Editing a nanobody against arsenate reductase

The target is arsenate reductase (glutaredoxin) from Bacteroidota: MKPIIYHNPRCTKSREALAWLEANGHEPVIVKYLDEALTYEVLDALLQTMDMDPRALIRINEADWKSHFADAELGDEELIYAMIEYPKLMQRPIVSWKNKAAVGRPLEAIKDLF

The starting nanobody, numbered sequentially along its chain, is: EVQLVESGGGVVQPGGSLRLSCAASGSLSNINVMAWYRQAPGKQRELVALILASGFTYSADSVKGRFTISRVNAKDTVYLQMNSLRPEDTALYYCYMDDDYNDIVYGYWGQGTLVTVSS

In silico complex, binder last:
Amino acid sequence: MKPIIYHNPRCTKSREALAWLEANGHEPVIVKYLDEALTYEVLDALLQTMDMDPRALIRINEADWKSHFADAELGDEELIYAMIEYPKLMQRPIVSWKNKAAVGRPLEAIKDLF
Amino acid sequence: EVQLVESGGGVVQPGGSLRLSCAASGSLSNINVMAWYRQAPGKQRELVALILASGFTYSADSVKGRFTISRVNAKDTVYLQMNSLRPEDTALYYCYMDDDYNDIVYGYWGQGTLVTVSS
Repeated sequence: MKPIIYHNPRCTKSREALAWLEANGHEPVIVKYLDEALTYEVLDALLQTMDMDPRALIRINEADWKSHFADAELGDEELIYAMIEYPKLMQRPIVSWKNKAAVGRPLEAIKDLF
Repeated sequence: EVQLVESGGGVVQPGGSLRLSCAASGSLSNINVMAWYRQAPGKQRELVALILASGFTYSADSVKGRFTISRVNAKDTVYLQMNSLRPEDTALYYCYMDDDYNDIVYGYWGQGTLVTVSS
């Protein structure tokens, strides 16, 4: 079984998390979610695994959030679809391992999975 | 250059309370995550609580109901109200903040403030 990293290669924290995984003997499956959008089912499962409200995963300072959603009252499903439609809204990186997952900010959150 | 300055640590008896604070010295543009971690002697650093710019909070099970995290966005300041303290809460407490600027994320750690819970 391999860990999965939901990765933005431009993001310094995402690169830091990937580098740590590799330096510690892991060969993670790299999912570039900006290139190929996550499904609702995958993102919903990640949120449940992290015990995380979708609102907590949203990067509210992003232009896409401010332009499209800031004045709206959205439910959980609508927030998940928003992150799928506008993947830059999703906080990154996310690493999953077995039945645990975490956002790698700080990196120590990723280390705690192992 | 940004530095995080923790304060509020000290020696307290079991059942007591402390309030930790952490402020960023310098200009931060887009802080999303503020968190408290702790490290007890001989243990790994562990998450205590975090709070996001949205106001959403998370606390570790070991402190849930006893510790409350809060933030003041205008001052780049995070607090940890620690109630009903136990000897197992004895640790060096570290503040963390990150500043997410166009995929360049700068993570900052404080030097730590010591909390000792003993009779």

All structures here are computed, so every effect on binding is a prediction and not a measurement.

Round 1 makes N32D/D100E, and the predicted effect is positive. In the binder's CDR1, N32 only grazes target Q91, whereas D32 hydrogen bonds to it and forms a salt bridge with target R105. In CDR3, E100 keeps the salt bridges that D100 makes with target R59, R92 and R105. Added negative charge plausibly suits this basic patch, but the pose also shifts, and neither edit can take the credit alone. The variant becomes the incumbent, the design on which further edits are made.

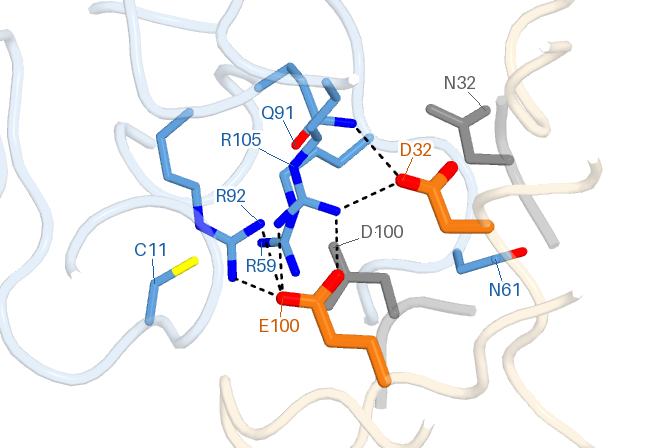
N32D/D100E near target R59, Q91, R92 and R105, with old side chains gray, new ones orange and target residues blue. Each close-up shows one of several predicted models, with close polar atoms joined by dashes; only those that persist from model to model count as bonds in the text.

Round 2 tries S54Y, a large predicted loss. S54, in CDR2, rests against target A56 and hydrogen bonds to its backbone. With tyrosine there, the nanobody can no longer be placed reliably on the target. The ring probably needs more room than this close approach allows.

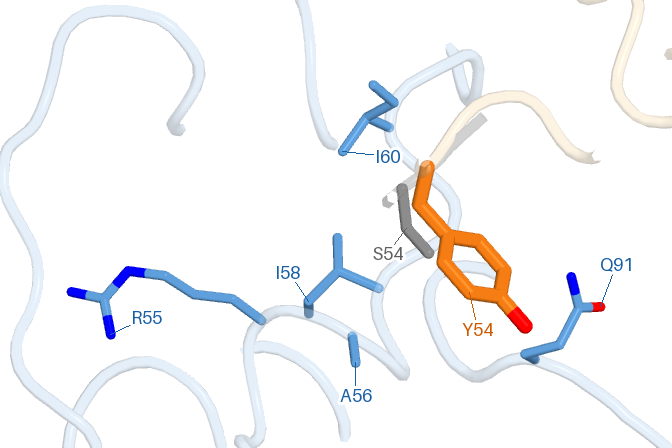
S54Y beside target R55, A56, I58 and I60.

Round 3 combines I31E/S54W and is expected to hurt badly. I31, in CDR1, bonds to target N61 through its own backbone, which glutamate could in principle also do. The variant has no dependable bound model. Bulk at binder position 54 is again a suspect, though I31E may contribute.

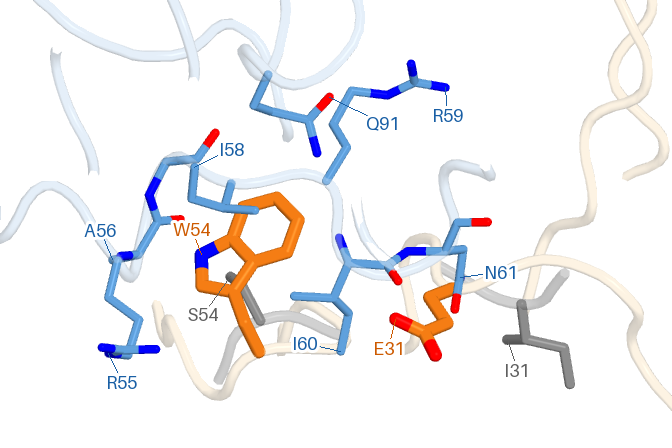
I31E/S54W laid onto the incumbent's pose, near target A56, R59 and N61.

Round 4 brings S54I/Y96F/E100Q/I104V, with a strongly negative predicted effect. In the incumbent, CDR3 residues Y96 and I104 only brush the target. The other edits remove the hydroxyl of S54 and the charge that E100 presents to the target's arginines. Either could matter, but no trustworthy complex emerges to tell them apart.

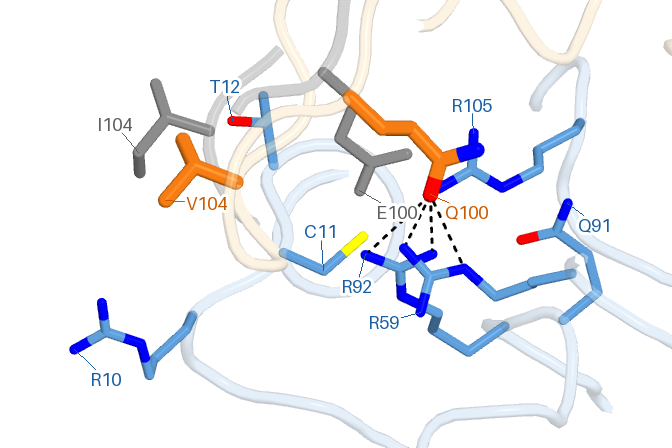
The E100Q and I104V edits among target R10, T12, R59, R92 and R105.

In round 5, L52E gives a large predicted loss. The CDR2 leucine lightly touches target Q91 and R105, and with glutamate the binding arrangement becomes uncertain. A nearby arginine is evidently no guarantee that an acid will fit. The site may be too enclosed to accept a charge that is poorly paired.

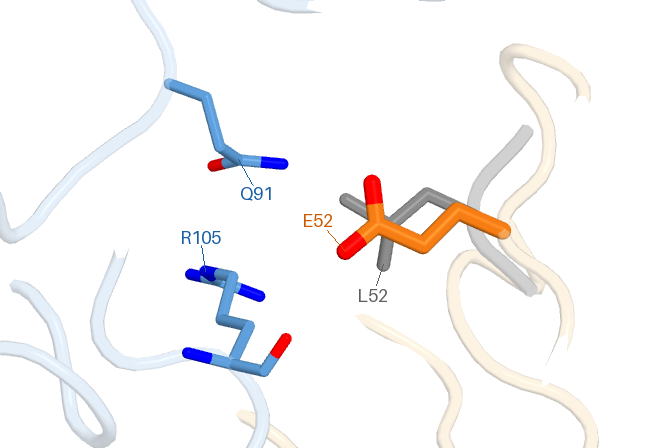
L52E next to target Q91 and R105.

Round 6 pairs S54I/D103F, and this is expected to hurt severely. D103, in CDR3, hydrogen bonds to target N8, lies against R10 and C11, pairs its backbone with that of T12 and forms a salt bridge with R92. Both edits replace a small polar side chain with a larger hydrophobic one. The variant finds no convincing pose, and the blame cannot be divided.

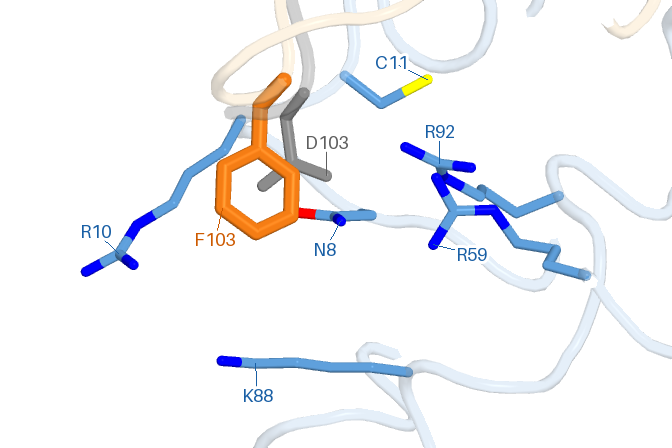
The D103F edit with target N8, R10, C11 and R92.

Round 7 makes V33A, a large predicted gain. V33, in CDR1, just reaches target R105, while alanine has no consistent target contact. Binder L52 now settles against R105. Trimming the valine may relieve crowding around that arginine, although so small a change in contacts does not explain the size of the gain. V33A joins the incumbent.

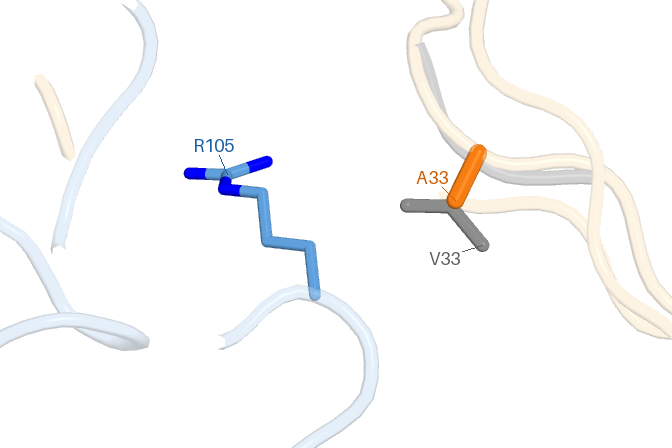
V33A beside target R105.

Round 8 tests F56E/D103S, and the predicted effect is strongly negative. The CDR2 ring that lies on target M52 becomes an acid, while CDR3 gives up the charge that pairs with target R10 and R92 in this incumbent. No reliable complex is obtained, and either change could be responsible.

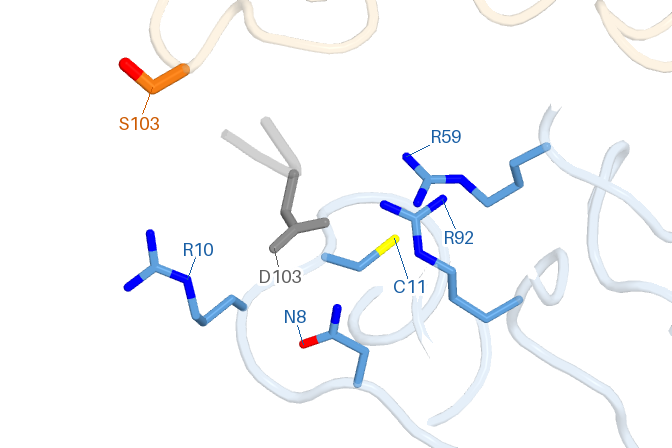
The D103S edit laid onto the incumbent's pose, near target N8, R10, C11 and R92.

Round 9 introduces L52W, which is expected to help. Leucine contacts target Q91 and R105. Tryptophan keeps these, extends to target M52, A56 and V103, and hydrogen bonds to the backbone of R105. Together with round 5, this suggests a largely hydrophobic recess that favors a broad ring with a hydrogen bond donor over an acid. W52 is carried forward.

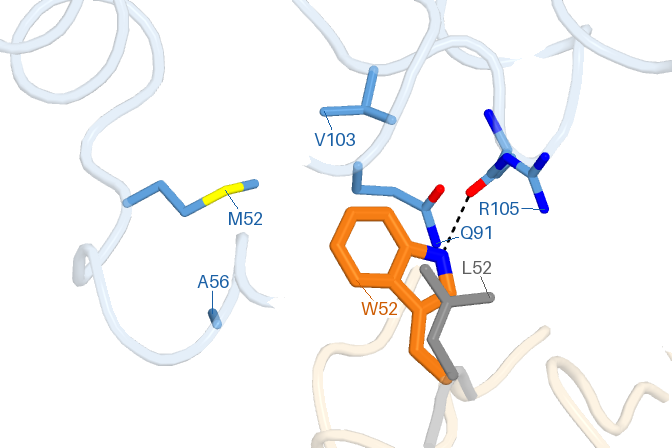
L52W among target M52, A56, Q91, V103 and R105.

Round 10 makes D32Y/S54N/Y58T/V105L, for a large predicted loss. In the incumbent, D32 pairs with target R105, S54 bonds to target A56, and V105 lies against target T12 and K13. Y58, in CDR2, covers target P106, E108 and A109 and hydrogen bonds to D112. The variant cannot be positioned with confidence. That fits the sensitivity of binder position 54 without isolating it.

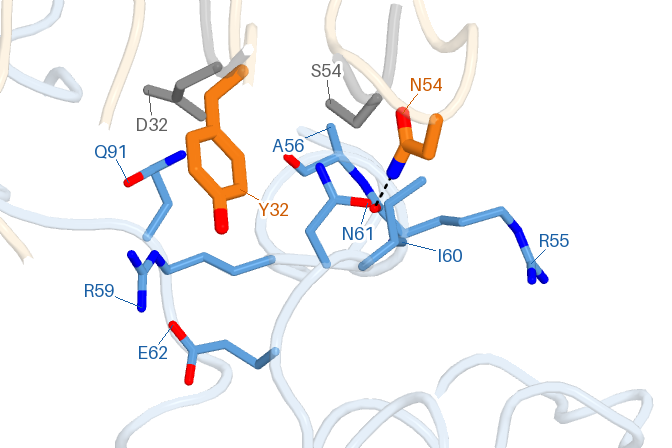
The S54N and D32Y edits near target A56, R59, N61 and Q91.

Round 11 tries V105Q, and the predicted effect is neutral. Like valine, glutamine at this CDR3 position lies against target T12 and K13 and bonds to T12 through its backbone. The contact seems to depend little on which of these side chains is present. The incumbent keeps valine.

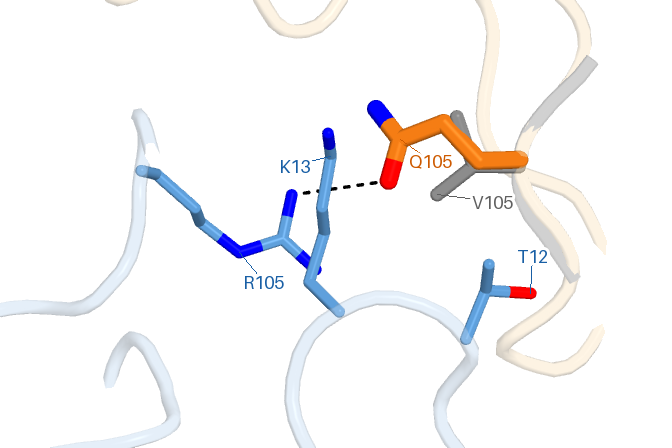
V105Q with target T12, K13 and R105.

Round 12 combines L50S/Y96Q/D103S/V105I and is expected to hurt. In CDR2, S50 only skims target P106, where leucine sits snugly. Q96 loses a faint contact with target K13, and I105 behaves like valine. S103 retains the backbone pairing with target T12, but loses the bond to N8 and trades the R92 salt bridge for a hydrogen bond. A new salt bridge from binder D98 to target K13 apparently fails to offset the thinner packing and lost charge. Serine at binder position 103 is at least compatible with a defined pose.

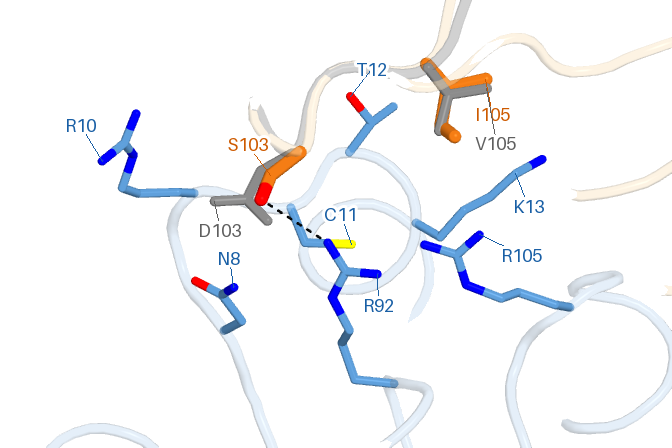
The D103S and V105I edits near target N8, R10, T12, K13 and R92.

In round 13, I31T/L50M leaves predicted binding about the same. T31 keeps the backbone hydrogen bond to target N61, and M50 keeps the contact with target P106 while also reaching R105. A backbone interaction and a hydrophobic contact are both preserved, which may explain the indifference. Neither edit is kept.

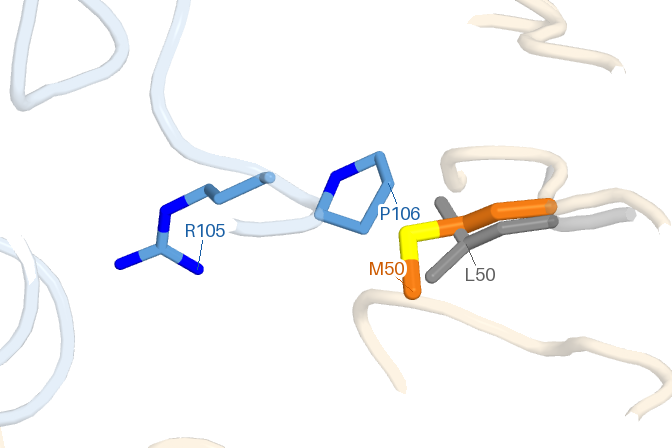
The L50M edit beside target R105 and P106.

Round 14 makes D32Y/W52Y/F56W/Y58N, a predicted gain. Y32 gives up the salt bridge to target R105, instead lying against Q91 and R105 and hydrogen bonding to the backbone of A56. Y52 covers less than tryptophan but retains target M52, V103 and the bond to the R105 backbone. W56 stays on target M52 and A56 and adds a hydrogen bond to the backbone of D51. N58 loses all of the tyrosine's steady contacts.

Elsewhere, binder N30 and framework Y37 gain hydrogen bonds to target N61 and E108 respectively, and binder A33 meets R105. Binder D103 loses its contacts with target N8 and C11 and a backbone bond to T12. Aromatic side chains that both pack and bond to the target's backbone may outweigh these losses, though no edit is isolated. The result also shows that D32Y, part of round 10, can be accommodated. All four edits enter the incumbent.

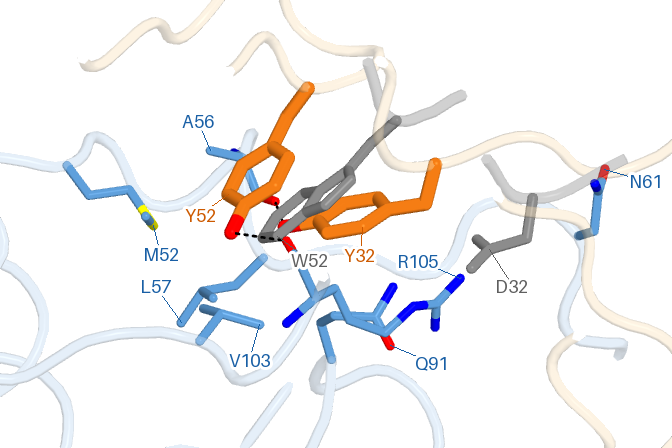
The W52Y and D32Y edits among target M52, A56, Q91, V103 and R105.

Round 15 tries S54K, which is expected to hurt greatly. Serine now simply rests on target A56, and lysine extends that contact to R55 and I60. In CDR3, however, E100 loses its salt bridge to target R105, I104 its packing against target T12, and V105 its backbone bond to T12. A long, positive side chain beside an arginine may push the nanobody out of register, so that more local contact costs interactions elsewhere.

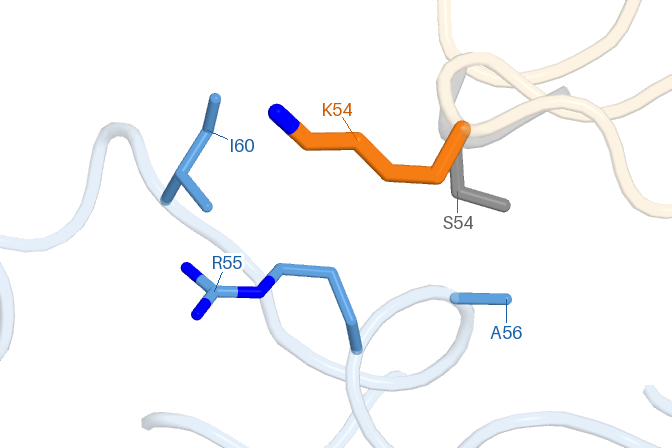
S54K beside target R55, A56 and I60.

Round 16 makes D98M, and the predicted effect is sharply negative. D98, in CDR3, forms a salt bridge with target R105, which methionine cannot do, and the variant has no well-defined bound position. With binder residues gathered around that arginine, an opposite charge close by is probably important.

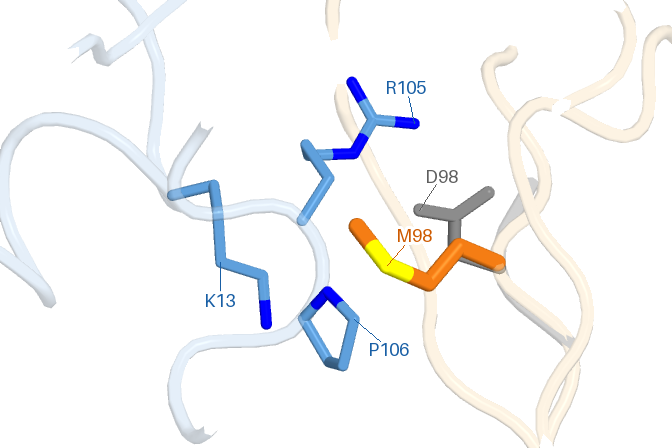
D98M laid onto the incumbent's pose, near target K13, R105 and P106.

Round 17 applies E100D, a predicted loss. Aspartate keeps the salt bridges to target R59, R92 and R105 and adds a hydrogen bond to Q91. Binder N102 and D103 also gain bonds, while binder W56 loses contact with target A56. These contacts do not readily explain the result. Glutamate's extra reach may give a better geometry, which would agree with round 1, and E100 stays.

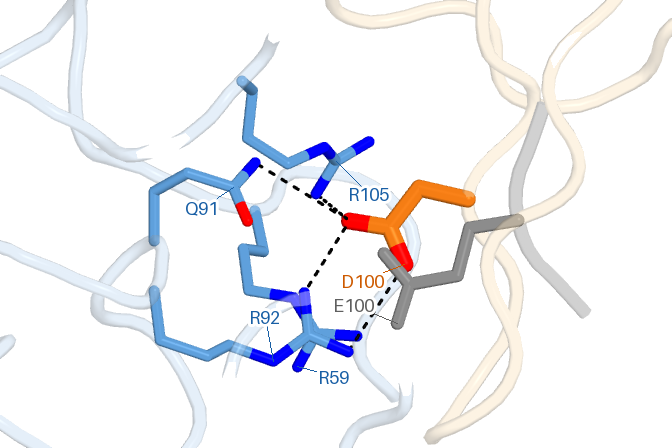
E100D among target R59, Q91, R92 and R105.

Round 18 tests D98I and gives a large predicted loss. The salt bridge to target R105 is again removed, and no credible pose remains. Since flexible methionine and branched isoleucine fare alike, the missing carboxylate is a likelier cause than the shape of either replacement.

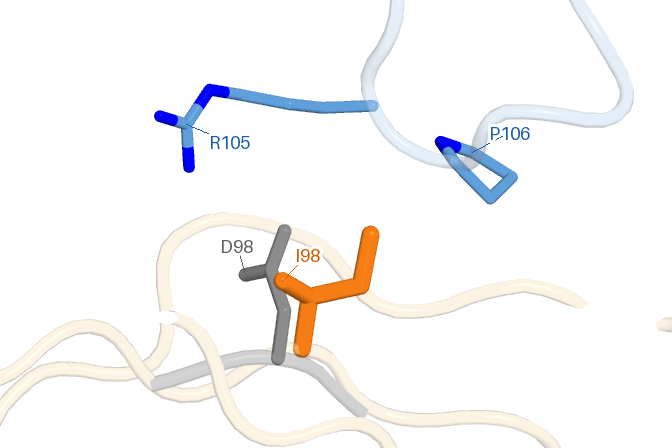
D98I next to target R105 and P106.

The best design overall is the incumbent from round 14, which carries N32Y/V33A/L52Y/F56W/Y58N/D100E relative to the start. It represents a large predicted gain, and its interface is modeled with confidence. Its sequence is: EVQLVESGGGVVQPGGSLRLSCAASGSLSNIYAMAWYRQAPGKQRELVALIYASGWTNSADSVKGRFTISRVNAKDTVYLQMNSLRPEDTALYYCYMDDEYNDIVYGYWGQGTLVTVSS

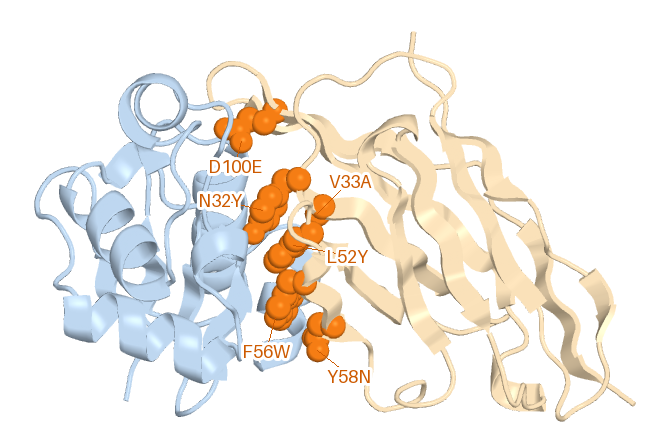
The whole final complex, with the target pale blue, the binder pale orange and side chains that differ from the start as orange spheres.

Against this target, the predictions favor an acidic CDR3 facing the arginines. Binder D98 pairs with target R105, E100 with R59, R92 and R105, and D103 with R92. Single edits support keeping the acid at 98 and choosing glutamate over aspartate at 100, while the case for D103 rests on combined edits. The backbone at binder positions 103 and 105 holds the loop against target T12.

Beside those charges, the predictions favor aromatic side chains able to donate hydrogen bonds to the target's backbone. Binder position 52 takes tryptophan or tyrosine over target M52 and V103, and Y32 and W56 are supported as part of a group. Small residues suit the neighboring binder positions, with alanine at 33 and serine at 54. Binder positions 31 and 105 tolerate some change, position 50 accepts leucine or methionine against target P106, and binder Y58 can be given up alongside the other round 14 edits. The changes to avoid, by these predictions, are a larger side chain at binder position 54, an acid at 52 and a hydrophobic replacement for D98.